Mutating a nanobody against a dinitrogenase iron-molybdenum cofactor protein

The target is the protein annotated as dinitrogenase iron-molybdenum cofactor: MKIAIPSETDEGLKANVSFHFGRSPYFTIIDLENSEIKNIEIIKNPFSQNHGRPGQLPEFLKNLNVELIITGGMGQRAMSFFEQMGIKVISGVSGEIETVMKNLNLLK

The starting nanobody, numbered sequentially along its chain: EVQLVESGGGQVETGGSLRLSCQASGSPLSDYRVAWFRQRPGKEREFVATISRRDGSATYGSSVKGRFTISRDNAKSTVYLQMNSLKPEDTAVYYCYAFKGIDTSWGQGTQVTVSS

All structures and binding effects here are computed, and only experiments could confirm them.

Trial 1. Problem: In the binder's CDR3, F99 rests against target I43, F60 and L64, while I102 touches target D10, Y26, I42 and K44. What follows from F to L at position 99 and I to L at position 102? Solution: Predicted binding is reduced, with no reliable pose, so the start remains the baseline. Leucine is also hydrophobic, but its shape may suit one or both sites less well.

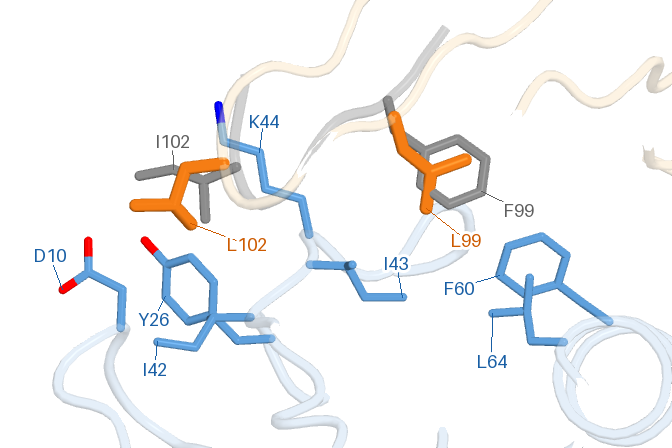
Positions 99 and 102 change to leucine near target Y26, I42, I43, F60 and L64, with old side chains gray, new ones orange and target residues blue. Only one of the repeated predictions is pictured each time, with dashes for its possible hydrogen bonds; the discussion ignores those that don't recur across predictions.

Trial 2. Problem: Binder T59 in CDR2 hydrogen-bonds to target N63, and T104 in CDR3 touches target K44. How do T to K at position 59 and T to D at position 104 fare? Solution: The pair is predicted to boost binding and becomes the baseline. D104 forms a salt bridge with target K44, and K59 hydrogen-bonds to target N65. These gains plausibly outweigh the hydrogen bonds to N63 lost by binder positions 59 and 60.

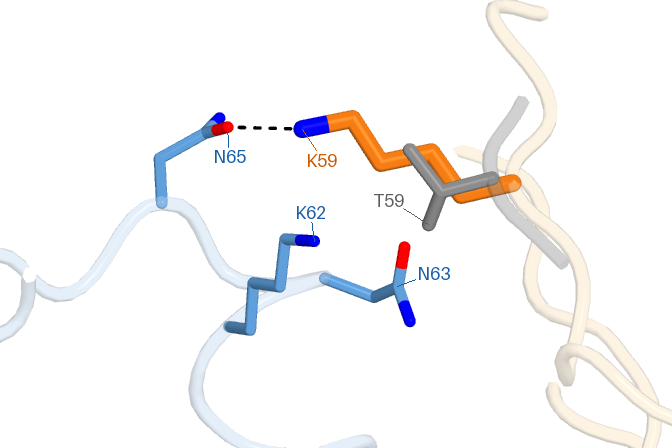
T to K at position 59, beside target K62, N63 and N65.

Trial 3. Problem: Binder K100 in CDR3 grazes target E41, and I102 lies against target D10, Y26 and I42. What about K to Q at position 100 with I to N at position 102? Solution: Predicted binding is greatly reduced, and no dependable pose emerges. Losing either a positive charge near E41 or a hydrophobic contact could be responsible.

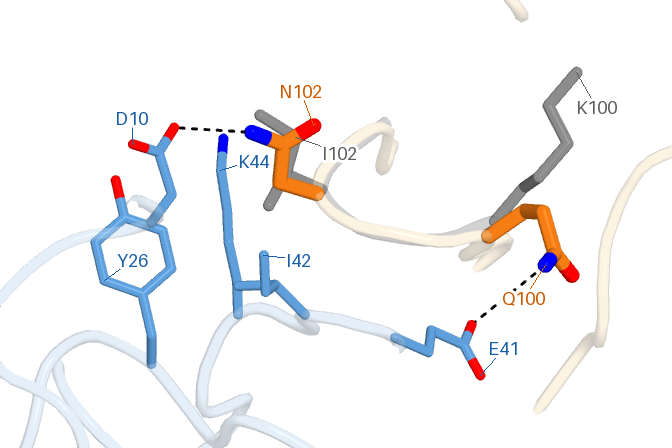
K to Q at position 100 and I to N at position 102, near target Y26, E41 and I42.

Trial 4. Problem: Binder Y97 in CDR3 only brushes target K44 and P46. What does Y to H at position 97 do? Solution: This mutation is expected to reduce affinity sharply, leaving the pose uncertain. Such light contacts do not explain the loss, though the larger ring may support the binder's own loop.

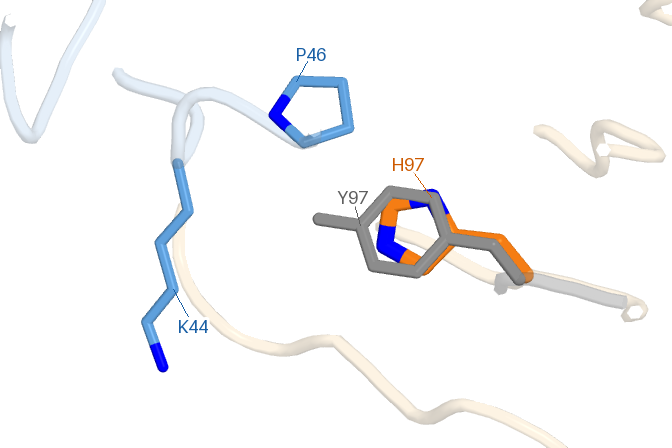
Y to H at position 97, beside target K44 and P46.

Trial 5. Problem: Binder T50 in CDR2 makes glancing contact with target N63. What comes of T to P at position 50? Solution: The design ranks higher and becomes the baseline. Proline hardly touches N63 either, but binder R33 gains contact with target L64, and binder I51 with target F60. Binder R45 loses contacts with target P46 and F47. Proline restricts the backbone, so it may help by positioning its neighbors.

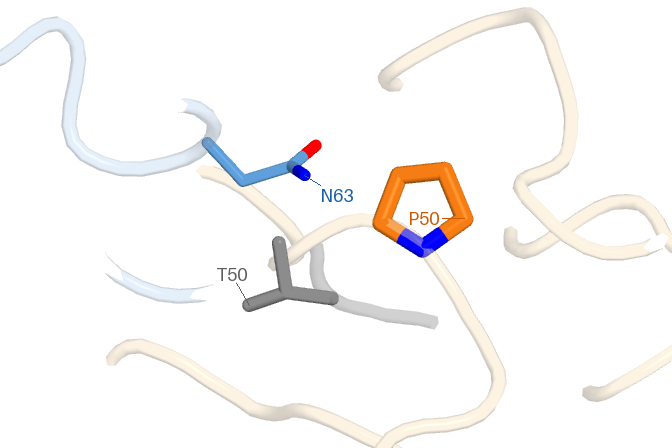
T to P at position 50, beside target N63.

Trial 6. Problem: Binder Y97 now leans on target P46, and G101 in CDR3 makes a backbone hydrogen bond to target E41. How does Y to V at position 97 combine with G to R at position 101? Solution: The pair is predicted to diminish binding severely, and the model cannot place the binder reliably. Removing tyrosine may suffice, given trial 4, although arginine could also crowd the loop.

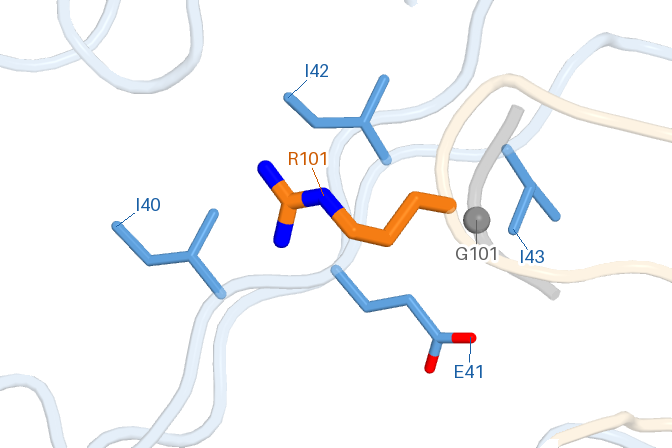
G to R at position 101, near target E41, I42 and I43.

Trial 7. Problem: Binder I51 in CDR2 sits against target F60, N63 and L64, and G101 bonds to target E41. What happens with I to E at position 51 and G to I at position 101? Solution: The design ranks far lower and lacks a trustworthy pose. Glutamate would bring charge to a largely hydrophobic patch, while isoleucine may strain a backbone that suits glycine.

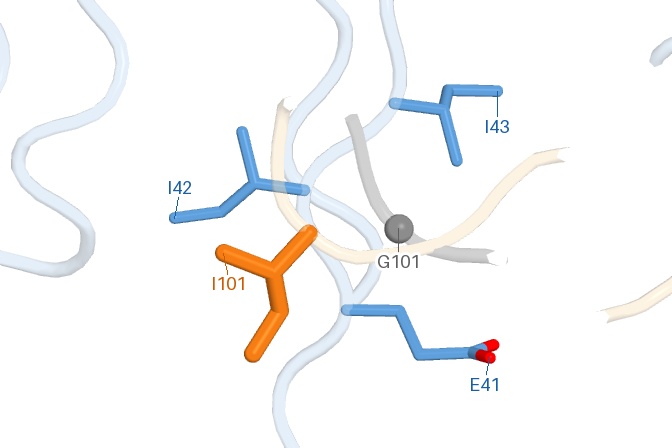
G to I at position 101, near target E41, I42 and I43.

Trial 8. Problem: Binder R54 in CDR2 forms a salt bridge with target E41. What is the effect of R to V at position 54? Solution: Predicted binding is essentially unchanged, and the baseline keeps arginine. Valine makes no lasting target contact. The bridge seems dispensable, perhaps because binder R33 can also pair with E41.

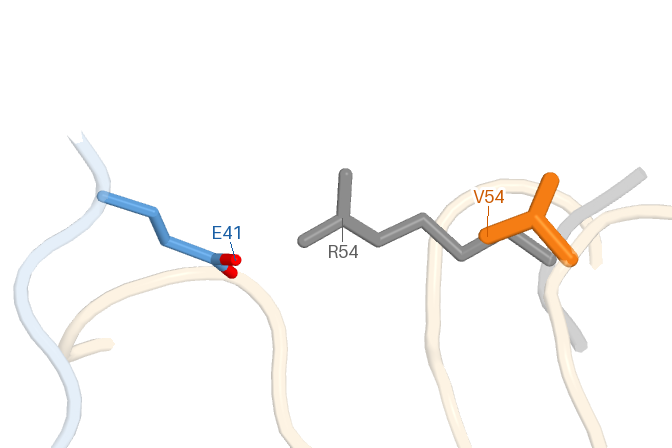
R to V at position 54, with target E41.

Trial 9. Problem: Binder P50 skims target N63, and Y97 contacts target P46. Where do P to G at position 50 and Y to R at position 97 lead? Solution: They are expected to reduce affinity greatly, and no convincing pose results. Glycine would loosen the backbone and arginine replaces an aromatic ring with a charge, so either may contribute.

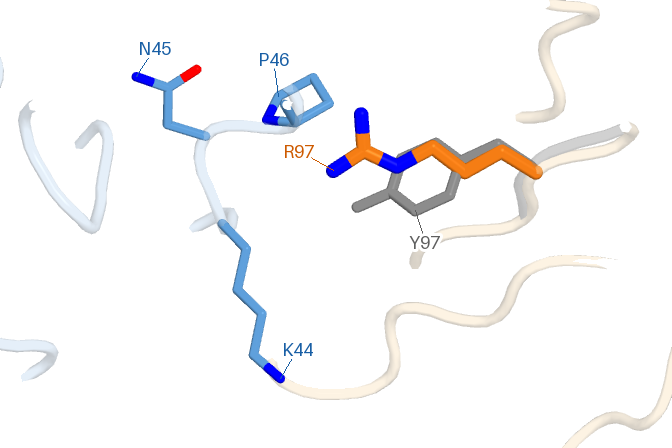
Y to R at position 97, laid onto the earlier design's pose near target K44, N45 and P46.

Trial 10. Problem: Binder P50 lies at the edge of target N63, and I51 meets target F60, N63 and L64. What about P to Q at position 50 with I to Y at position 51? Solution: Predicted binding is heavily reduced, with the binder's placement unresolved. Tyrosine may be too bulky here, but the loss of proline clouds that reading.

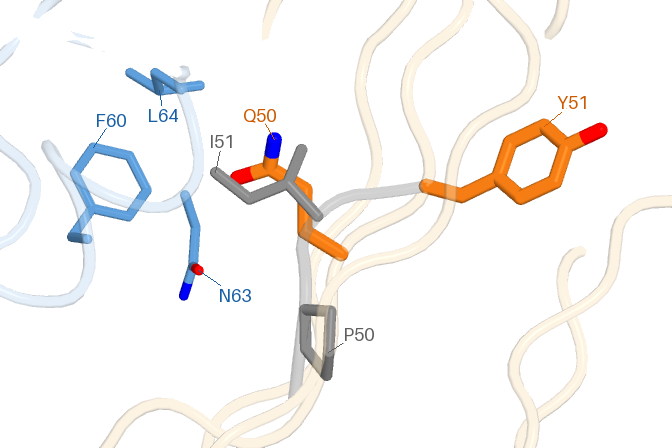
P to Q at position 50 and I to Y at position 51, near target F60, N63 and L64.

Trial 11. Problem: Binder R53 in CDR2 has no steady partner in the baseline, while G101 bonds through its backbone to target E41. How do R to H at position 53 and G to N at position 101 perform? Solution: They are expected to enhance affinity, and both enter the baseline. H53 hydrogen-bonds to the backbone of target N63 and touches target L64, while N101 keeps the E41 bond. Histidine's new contacts may help, and asparagine often tolerates glycine-like backbone shapes, but this trial cannot divide the credit.

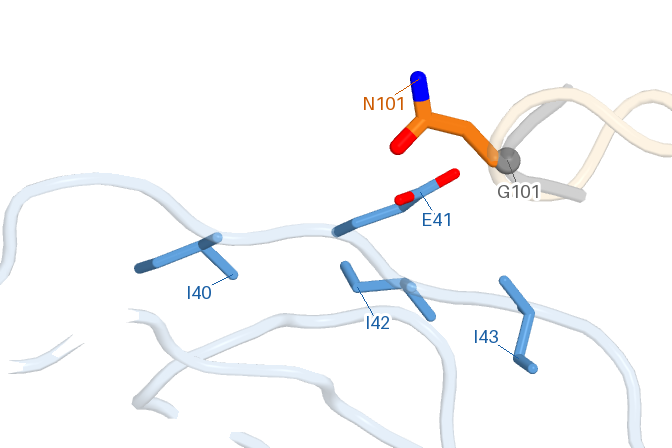
G to N at position 101, near target E41, I42 and I43.

Trial 12. Problem: Binder P50 grazes target N63, and I102 shares a backbone hydrogen bond with target I42. What results from P to E at position 50 and I to P at position 102? Solution: The design ranks much lower, without a credible pose. Proline has no backbone NH and could disrupt the pairing with I42, while the change at 50 may add to the damage.

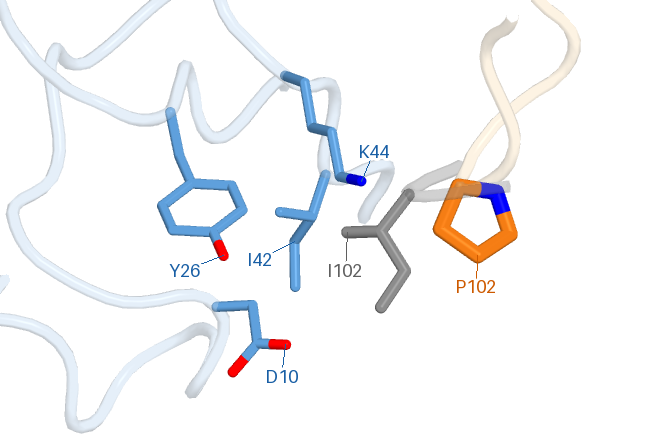
I to P at position 102, near target D10, Y26, I42 and K44.

Trial 13. Problem: Binder H53 contacts target N63 and L64, and F99 covers target I43, F60 and L64. What follows from H to R at position 53 and F to E at position 99? Solution: The pair is predicted to diminish binding drastically, and the pose becomes unreliable. Earlier baselines tolerated arginine at 53, so a charge facing three hydrophobic side chains is the likelier cause.

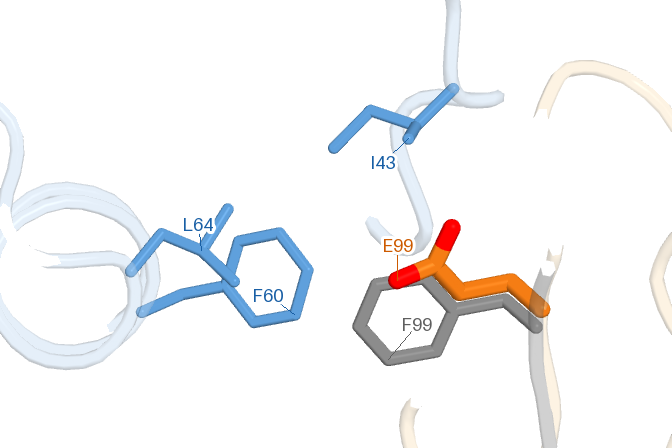
F to E at position 99, facing target I43, F60 and L64.

Trial 14. Problem: Binder D55 in CDR2 has no regular target contact, whereas I102 touches target D10, Y26 and I42. How do D to S at position 55 and I to V at position 102 compare? Solution: Predicted binding is about the same, so the baseline stands. S55 remains unengaged. V102 loses D10 but keeps the other contacts and the backbone bond to I42. Valine shares isoleucine's beta-branching, which may suit this strand-like pairing.

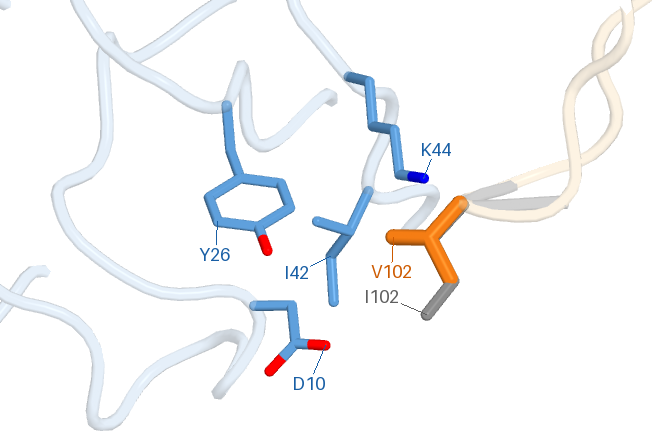
I to V at position 102, near target D10, Y26, I42 and K44.

Trial 15. Problem: Binder P50 just reaches target N63, and D104 forms a salt bridge with target K44. What do P to L at position 50 and D to E at position 104 bring? Solution: The design ranks lower. L50 contacts target N63 and L64, and binder R45 regains contacts, but binder R33 and I51 lose those gained with proline. E104 touches K44 without the salt bridge, perhaps being too long. Either loss could matter.

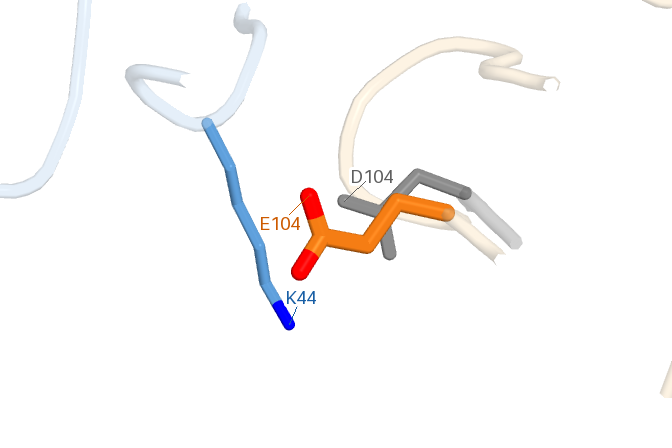
D to E at position 104, beside target K44.

Trial 16. Problem: Binder P50 brushes target N63, and N101 bonds to target E41. What happens with P to T at position 50 and N to G at position 101, both starting residues? Solution: Predicted binding is reduced, so the baseline stays. T50 and G101 make the same contacts as the residues they replace, yet binder R33, R45 and I51 shift as in trial 15. Both trials remove P50, suggesting that it sets this arrangement, though N101 may also contribute.

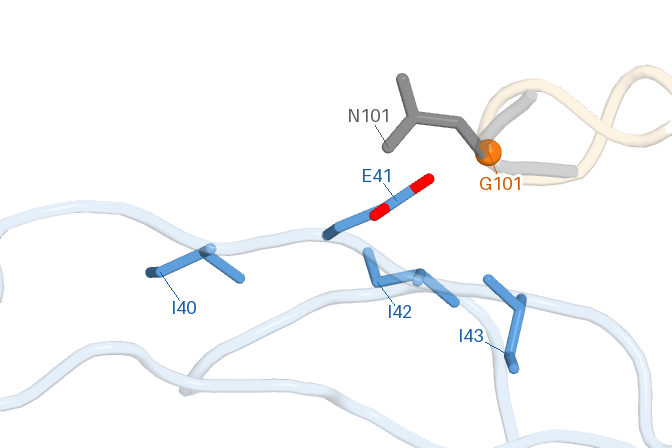
N to G at position 101, near target E41, I42 and I43.

The best design comes from trial 11 and carries P50, H53, K59, N101 and D104. It ranks far above the start, with a moderately confident predicted interface: EVQLVESGGGQVETGGSLRLSCQASGSPLSDYRVAWFRQRPGKEREFVAPISHRDGSAKYGSSVKGRFTISRDNAKSTVYLQMNSLKPEDTAVYYCYAFKNIDDSWGQGTQVTVSS

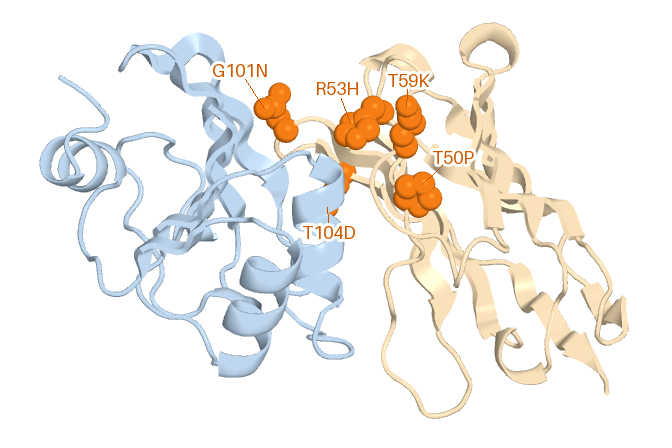
The final complex, with the target pale blue, the binder pale orange and side chains that differ from the start as orange spheres.

What does this target want? The predictions favor hydrophobic cover for target I43, F60 and L64, supplied by binder F99 and I51. Binder framework residues F37 and F47, never varied, also contact F60. Along the target strand from E41 to K44, the favored binder has backbone hydrogen bonds from positions 101 and 102, asparagine or glycine at 101, isoleucine or valine at 102, and aspartate at 104 to pair with K44.

Tyrosine at binder position 97 and proline at 50 have the clearest support, each from a single mutation. Histidine at 53 and lysine at 59 arrived in successful pairs, though K59 has no steady contact in the final model. Positions 54 and 55 appear permissive. The predictions argue against replacing Y97 or P50 and, less certainly because these mutations came in pairs, against charge at 51 or 99, bulk at 51 or 101, and leucine, asparagine or proline at 102.